# Fitting an antibody to the charged helices of DsrC

How can an antibody grip a surface where acidic and basic side chains lie among aromatic and aliphatic ones? Burying a charge costs hydration unless a partner compensates, while nonpolar groups need a close fit. This largely helical site on DsrC, a sulfur relay protein from sulfur-oxidizing symbionts, poses both problems.

Target sequence: MGITQLKQATAFIAVEVDEEGFLEDFNNWSESFADAIALDHGLTLDYEKLQLVGRMREAYVRNGSIISLRKMCRENEIDKKRIQHLFGSCLLLWRLSGLPYPGEEARSYLS

Starting antibody Fv: VH: EVQLVESGGGLVQPGGSLRLSCAASGFTFSNYYMHWVRQAPGKGLEWVARIVVSDGYTRYADSVKGRFTISADTSKNTAYLQMNSLRAEDTAVYYCSRTDREFPGADEVWGQGTLVTVSS VL: DIQMTQSPSSLSASVGDRVTITCRASQDIWYFLAWYQQKPGKAPKLLIYSASTLQSGVPSRFSGSRSGTDFTLTISSLQPEDFATYYCQQNDIIHSTFGQGTKVEIK

A model of the two together, with the target as the first chain:
């Protein structure tokens, strides 16, 4: 368990992440966290991207657990190609959403 | 000066088609989301369709999916709504609007609306 | 599928009254909610976006608030020009839903 500082334009954000950079506590998520992760990946969070992050987080809360990408896409009328276009990978959407480490098999599938 | 001007409304019989235009001026069209919203006489507002102008990605309300197509032509700064297989319940004033990709609402603009009447 | 339940459907009020209109979302939509005013024969006018941010040029008597999935538009002291129909909108670029509307009439 470690604390990682994420750079923003004018300040660092101290957040607790695991060895792979996934957020340790789901409730410590913030838009600043998501922006910092996006910036580190050369991505700007526009309104559509931020709404997808929000929908992912809401789905996690509603189900009380991680849901499959297929179910998330079905519930939000999104296809995987759109996610890949916007984020480059489904895994980045997962990281931006502050979801916990998905496990090695799921991580490979999300990549 | 930022403006949106809708045109193309009119009277059409059920089963017919119309193409609405939303001519944009005073801004860089590709930096925005464009929407169509309609309002049937005496009724509330209903979102119809949206396009991400920069990459052409579209979304539709269930009530029009498969019958209406939103599109954009950046060379003409114009969004379109192609309406096919029109029904009486499609009778409404149709508005176009834009929203900013990063700060939706802060820079929102609406047109004046164009009336579509679907009647025999 | 996100539903927006707006209440009341209509209300009568006098100039100077405090008016409160409520929208409830069927699931968490964060702050992605807008409030609109519409007068007969006119396009909707944006009042509030992001749940509580006042649009430029809108009088400060208008305010918006959020508590979980409950959203409130408040007019602190109703003016003659405020008699209109008001709509909330789940302002979602992926899919959008308007509330049914609230007509504010002169008492």
């Amino acid at each position: 368990m470690g604390i990682t500082q994420l750079k923003q334009a004018t300040a660092f954000i101290a957040v607790e992440v695991d060895e792979e950079g996934f957020l340790e506590d789901f409730n410590n998520w913030s838009e600043s966290f998501a922006d910092a992760i996006a910036l580190d990946h050369g991505l700007t969070l526009d309104y559509e991207k931020l709404q997808l992050v929000g929908r992912m987080r809401e789905a996690y809360v509603r189900n009380g657990s991680i849901i499959s990408l297929r179910k998330m896409c079905r519930e939000n009328e999104i296809d995987k190609k759109r996610i890949q276009h916007l984020f480059g990978s489904c895994l980045l959407l997962w990281r931006l959403s502050g979801l916990p480490y998905p496990g090695e098999e799921a991580r490979s599938y999300l990549s | 000066e930022v403006q949106l001007v809708e045109s193309g409304g009119g009277l059409v019989q059920p089963g017919g088609s119309l193409r609405l235009s939303c001519a944009a001026s005073g801004f860089t069209f590709s930096n925005y989301y464009m929407h169509w919203v309609r309002q049937a006489p005496g009724k509330g507002l209903e979102w119809v369709a949206r396009i991400v102008v920069s990459d052409g990605y579209t979304r539709y309300a269930d009530s029009v999916k498969g019958r209406f197509t939103i599109s954009a032509d950046t060379s003409k700064n114009t969004a379109y709504l192609q309406m096919n297989s029109l029904r009486a319940e499609d009778t409404a004033v149709y508005y176009c609007s834009r929203t900013d990709r990063e700060f939706p609402g802060a820079d929102e603009v609406w047109g004046q609306g164009t009336l579509v009447t679907v009647s025999s | 599928d996100i539903q927006m339940t707006q209440s009341p459907s209509s209300l009568s009020a006098s100039v100077g009254d405090r008016v409160t209109i409520t929208c409830r979302a069927s699931q968490d939509i964060w702050y992605f909610l807008a409030w609109y005013q519409q007068k007969p024969g006119k396009a909707p006018k944006l009042l509030i976006y992001s749940a509580s941010t006042l649009q430029s040029g809108v009088p400060s008597r208008f305010s918006g608030s959020r508590s979980g999935t409950d959203f409130t538009l408040t007019i602190s002291s109703l003016q003659p020009e405020d008699f209109a129909t008001y709509y909330c909108q789940q302002n979602d670029i992926i899919h959008s839903t308007f509330g049914q509307g609230t007509k504010v009439e002169i008492k």

All structures and binding effects here are computed and would need experiments to confirm them. Numbering is sequential along each chain. Antibody residues carry HC (heavy chain) or LC (light chain), and unmarked residues belong to the target. Each candidate is made from and compared with the reference, the best design so far.

## LC N to D at position 91

LC N91, in CDR-L3, hydrogen-bonds through its backbone to Y47 and Q51. What does adding a charge do?

The candidate ranks better and becomes the reference. The backbone bonds persist, while HC Y33 stops packing against Y47. These contacts do not explain the gain.

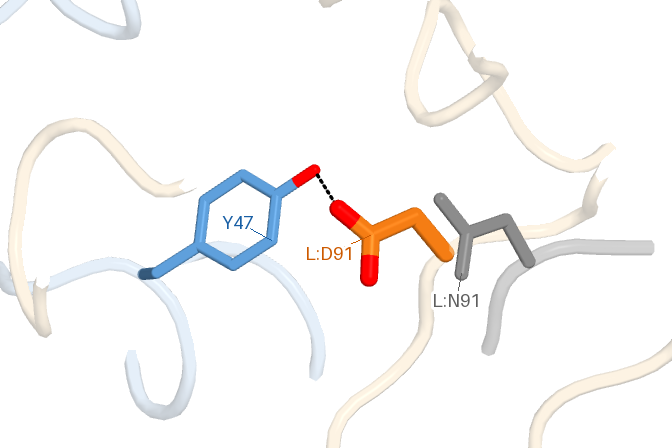
LC N to D at position 91 beside Y47, with the old side chain gray, the new orange and target residues blue. The close-ups each come from a single predicted structure, whose polar contacts are dashed; the text goes by what most predictions agree on, which may be fewer bonds.

## HC E to Y at position 102; LC Y to R at 49, D to Q at 92, I to E at 93

HC E102 grazes T44 and D46, and LC Y49 has no steady contact. LC D92 meets Q51 and pairs with R55, while LC I93 contacts E48 and Q51. Can the charges be rearranged?

The candidate ranks far worse, with no reliable pose. Placing an acid near E48 may contribute.

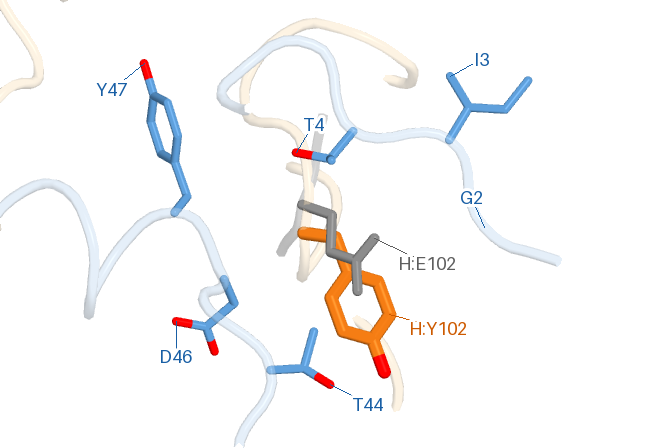
HC E to Y at position 102, overlaid on the earlier pose near T44, D46 and Y47.

## HC V to T at position 52, R to H at 101

HC V52 brushes E48 and R82. HC R101 forms a salt bridge with D46 and a backbone bond with Y47. How does this pair of mutations fare?

The predicted effect is positive, and both are kept. Threonine remains peripheral, histidine retains only the backbone bond, and LC I94 gains contact with N76. The D46 bridge appears dispensable.

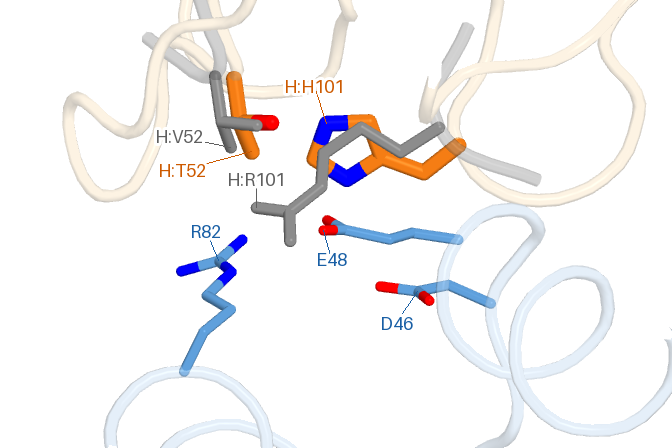
HC V to T at position 52 and R to H at 101, with D46, E48 and R82.

## HC Y to F at position 33

HC Y33, in CDR-H1, hydrogen-bonds to the backbone of E48. Does its hydroxyl matter?

The modelled interaction gets weaker. Phenylalanine only skims E48, so the missing hydrogen bond is the likely cause.

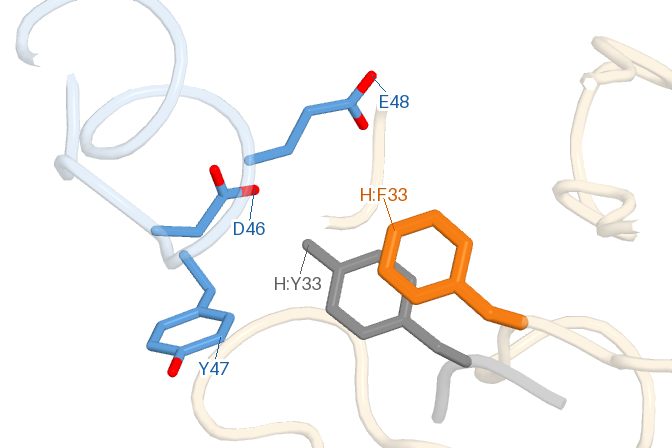
HC Y to F at position 33, with D46, Y47 and E48.

## HC E to R at position 102; LC I to S at 93

HC E102 grazes T44. LC I93 lies against Y47 and E48, its backbone bonded to Q51. What follows from a charge reversal and a smaller side chain?

A large predicted loss follows. Arginine merely brushes L45 and D46. Serine keeps E48 and Q51 but loses Y47, and the salt bridge from HC K65 to E77 disappears. Reduced nonpolar packing may contribute.

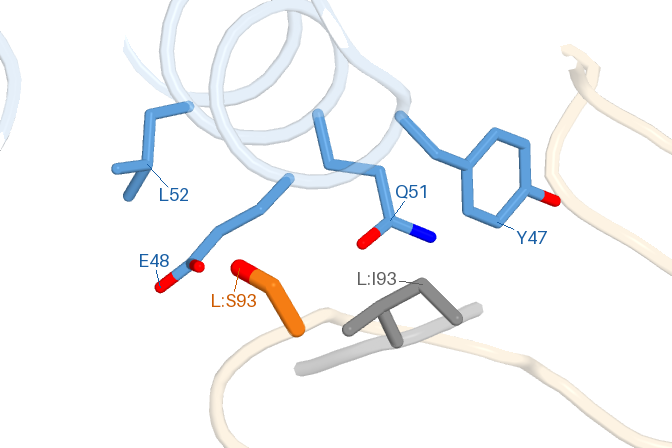
LC I to S at position 93, with Y47, E48, Q51 and L52.

## HC D to Q at position 55

HC D55, in CDR-H2, forms a salt bridge with R82 and a hydrogen bond with H85. Can a neutral amide substitute?

The mutation is predicted to be severely damaging, and no dependable pose emerges. Glutamine is longer and uncharged, suggesting that this basic patch prefers a short acid.

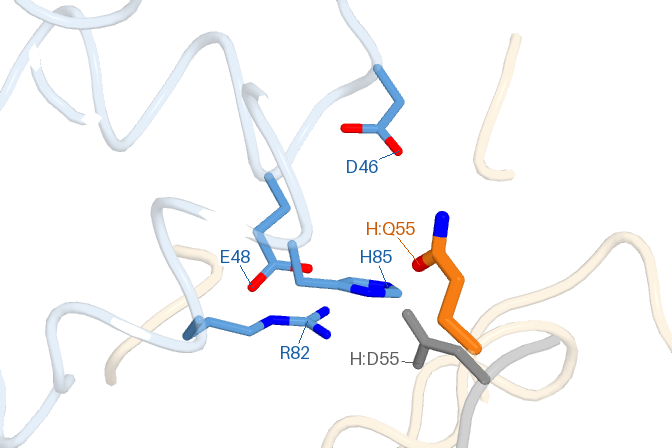
HC D to Q at position 55, overlaid on the earlier pose near R82 and H85.

## LC D to E at position 91, D to P at 92

LC D91 hydrogen-bonds to Y47 and Q51, and LC D92 contacts Q51 and R55. How does the loop take a longer acid and a proline?

It ranks far worse, without a trustworthy pose. Extra length or proline's constrained backbone could disturb the loop's bonds.

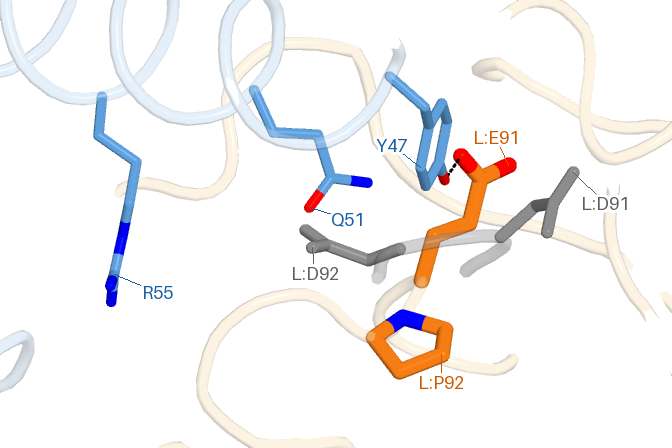
LC D to E at position 91 and D to P at 92, with Y47, Q51 and R55.

## HC Y to V at position 33; LC F to P at 32, D to E at 91, D to S at 92

HC Y33 bonds to E48, and LC F32 rests on Y47, L50 and Q51. LC D91 and LC D92 engage Y47, Q51 and R55. Can this cluster be reshaped?

The predicted effect is strongly negative, and the placement is uncertain. Removing two rings probably strips away central contacts, though no mutation is isolated.

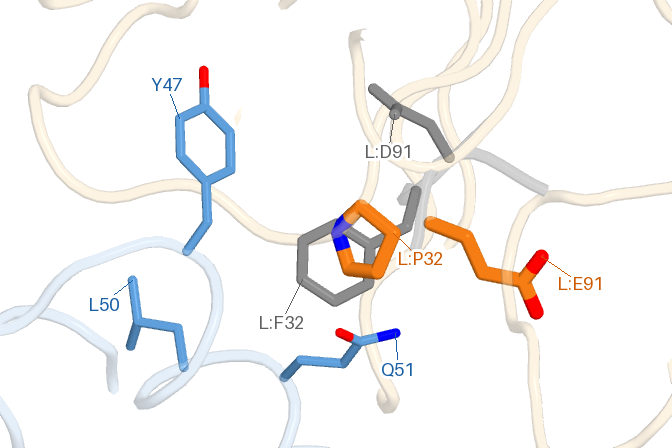
LC F to P at position 32 and D to E at 91, with Y47, L50 and Q51.

## HC H to R at position 101; LC D to N at 91

HC H101 bonds to the backbone of Y47, while LC D91 bonds to Y47 and Q51. What happens when the starting residues return?

The candidate ranks far worse. Arginine recovers the D46 bridge, and asparagine loses its backbone bond to Y47. HC T52 alone apparently cannot sustain the earlier gains.

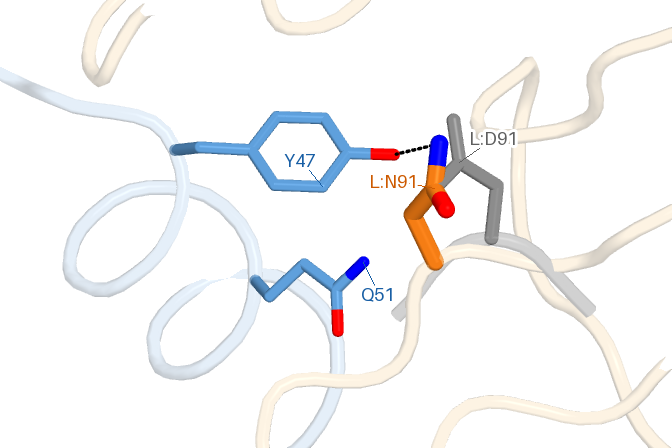
LC D to N at position 91, with Y47 and Q51.

## HC E to R at position 102, F to K at 103, A to S at 106; LC D to F at 92

HC E102 grazes T44, while HC F103 and HC A106 make no steady contact. LC D92 touches Q51 and pairs with R55. How do a more basic CDR-H3 and a new CDR-L3 ring combine?

Together they are predicted to be advantageous, giving a new reference. LC F92 spreads over G54, R55 and E58, while the HC replacements make little or no contact. LC I93 trades its Q51 bond for packing on R55, and LC I94 and LC H95 reach E77.

Glycine leaves room for a ring, and arginine and glutamate offer nonpolar stems. That fit may explain the gain, but the four mutations share the credit.

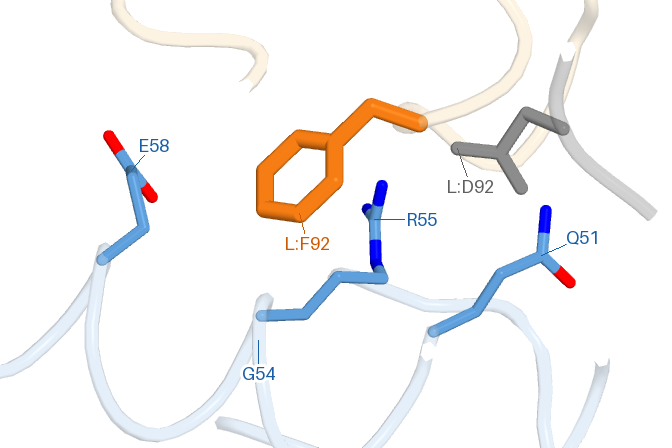
LC D to F at position 92, with the old binder overlaid on the new pose near Q51, G54, R55 and E58.

## HC P to F at position 104; LC W to S at 30

HC P104 rests against Y47, and LC W30 covers W29, G54 and R57. What if one grows and the other shrinks?

The modelled interaction gets much weaker. Phenylalanine still meets Y47, but serine has no steady contact. Losing tryptophan's broad surface is a plausible cause.

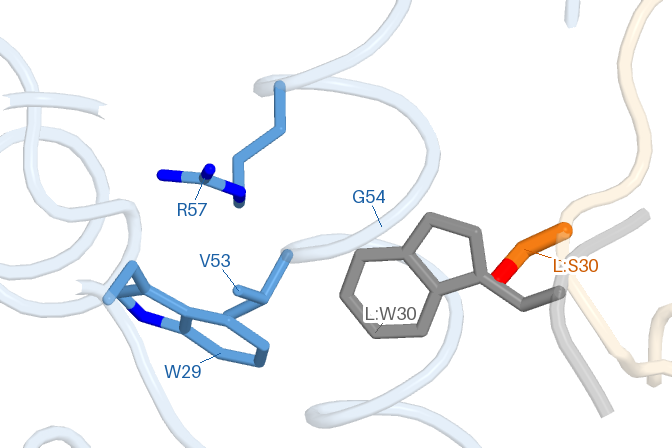
LC W to S at position 30, with W29, V53, G54 and R57.

## HC D to S at position 55, P to D at 104; LC Y to Q at 31, I to W at 93

The original residues engage, respectively, R82 and H85, Y47, E31, and R55. Can the interface accommodate such scattered changes?

The result is a large predicted loss. Serine disengages, aspartate and glutamine make only glancing contacts, and tryptophan meets E58. HC Y33 also loses Y47 and E48, so the damage probably has several sources.

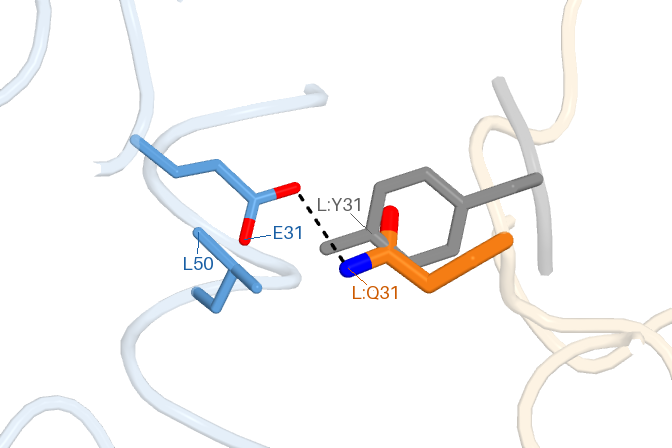
LC Y to Q at position 31, with E31 and L50.

## LC W to E at position 30, F to D at 92, I to W at 94, H to E at 95

LC W30 and LC F92 cover the surface around G54. LC I94 lies against N76 and E77, and LC H95 bonds to E77. What do three acids and a bulky ring do here?

They rank far worse, with no credible pose. The acids replace aromatic packing and may face repulsion from E58 and E77.

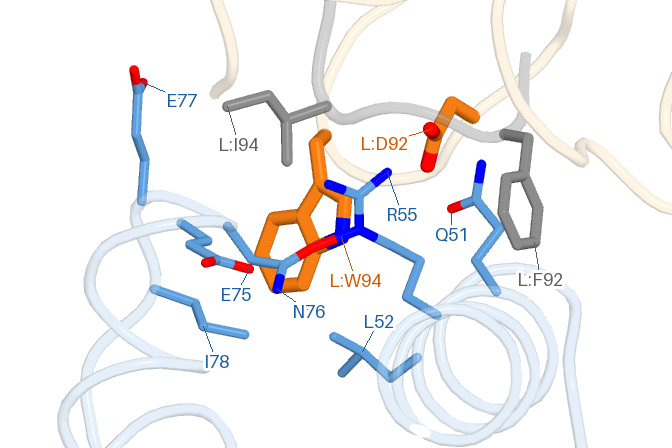
LC I to W at position 94 and F to D at 92, overlaid on the earlier pose near R55, N76 and E77.

## HC D to L at position 55; LC I to L at 94

HC D55 engages R82 and H85, while LC I94 contacts N76 and E77. Does leucine suit these places?

The predicted effect is strongly negative, leaving the pose unresolved. Given the glutamine result, losing the acid is the likelier cause.

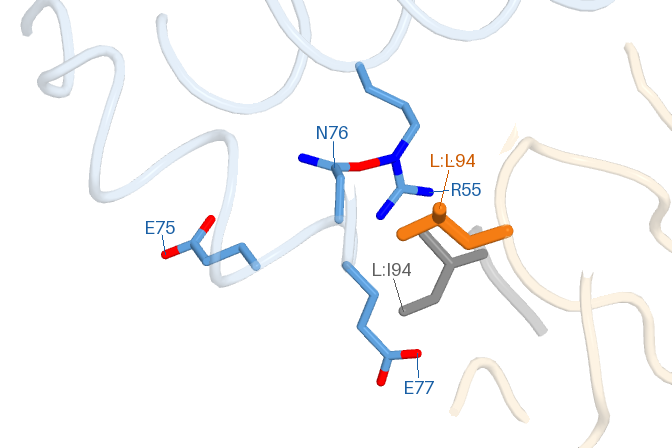
LC I to L at position 94, overlaid on the earlier pose near N76 and E77.

## HC Y to V at position 33, Y to E at 57; LC W to Q at 30, F to R at 92

HC Y33 contacts Y47 and E48, HC Y57 leans on R82, and the LC rings flank G54. Can nonaromatic residues do these jobs?

The candidate ranks far worse and has no convincing pose. The combined loss of flat packing surfaces is probably too much.

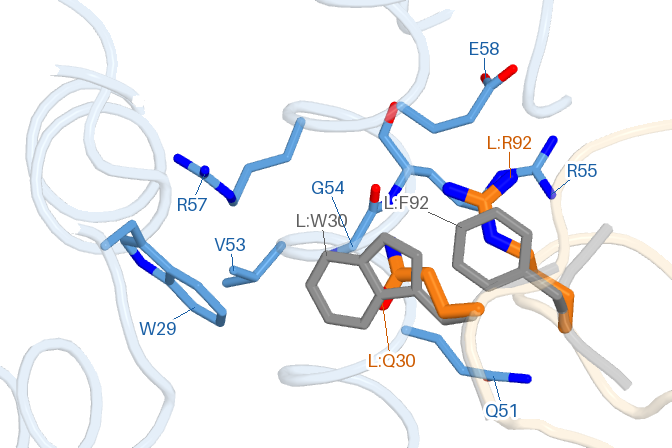
LC F to R at position 92 and W to Q at 30, overlaid on the earlier pose near W29, G54, R55 and E58.

## HC R to K at position 59; LC F to V at 32, F to T at 92, H to N at 95

HC R59 bonds to the backbones of N76 and E77, and LC H95 to E77. LC F32 covers Y47, L50 and Q51, and LC F92 covers G54, R55 and E58. How do smaller side chains fare?

The modelled interaction gets much weaker. Lysine keeps only E77, valine loses L50, threonine just skims Q51 and R55, and asparagine disengages. New backbone bonds from LC D1 and LC D28 apparently cannot compensate.

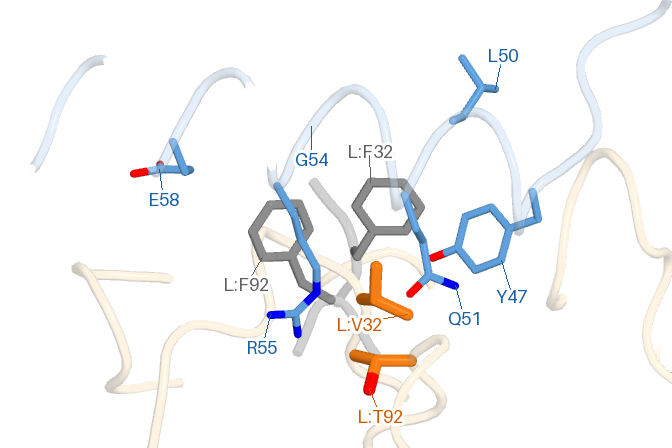
LC F to V at position 32 and F to T at 92, with Y47, L50, Q51, G54, R55 and E58.

## The resulting design and the target's preferences

The best design carries HC T52, H101, R102, K103 and S106, with LC D91 and F92. It ranks far better than the start, and its predicted interface is moderately confident.

Final sequence: VH: EVQLVESGGGLVQPGGSLRLSCAASGFTFSNYYMHWVRQAPGKGLEWVARITVSDGYTRYADSVKGRFTISADTSKNTAYLQMNSLRAEDTAVYYCSRTDHRKPGSDEVWGQGTLVTVSS VL: DIQMTQSPSSLSASVGDRVTITCRASQDIWYFLAWYQQKPGKAPKLLIYSASTLQSGVPSRFSGSRSGTDFTLTISSLQPEDFATYYCQQDFIIHSTFGQGTKVEIK

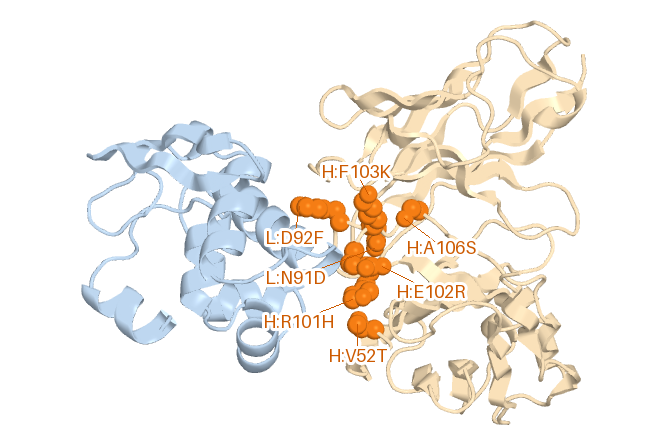
The final complex, with the target pale blue, the binder pale orange and side chains that differ from the start as orange spheres.

Single mutations give the clearest evidence. The predictions favor a short acid at HC 55 facing R82 and H85, tyrosine at HC 33 bonding to the E48 backbone, and aspartate over asparagine at LC 91 beside Y47.

Less directly, they favor aromatics at LC 30, 32 and 92 along the helix from Y47 to E58, and hydrogen-bond donors at HC 59 and LC 95 near E77. Salt bridges to D46 and R55 appear optional. They argue against neutralizing HC D55, removing the HC Y33 hydroxyl, or exchanging those LC rings for small or charged side chains.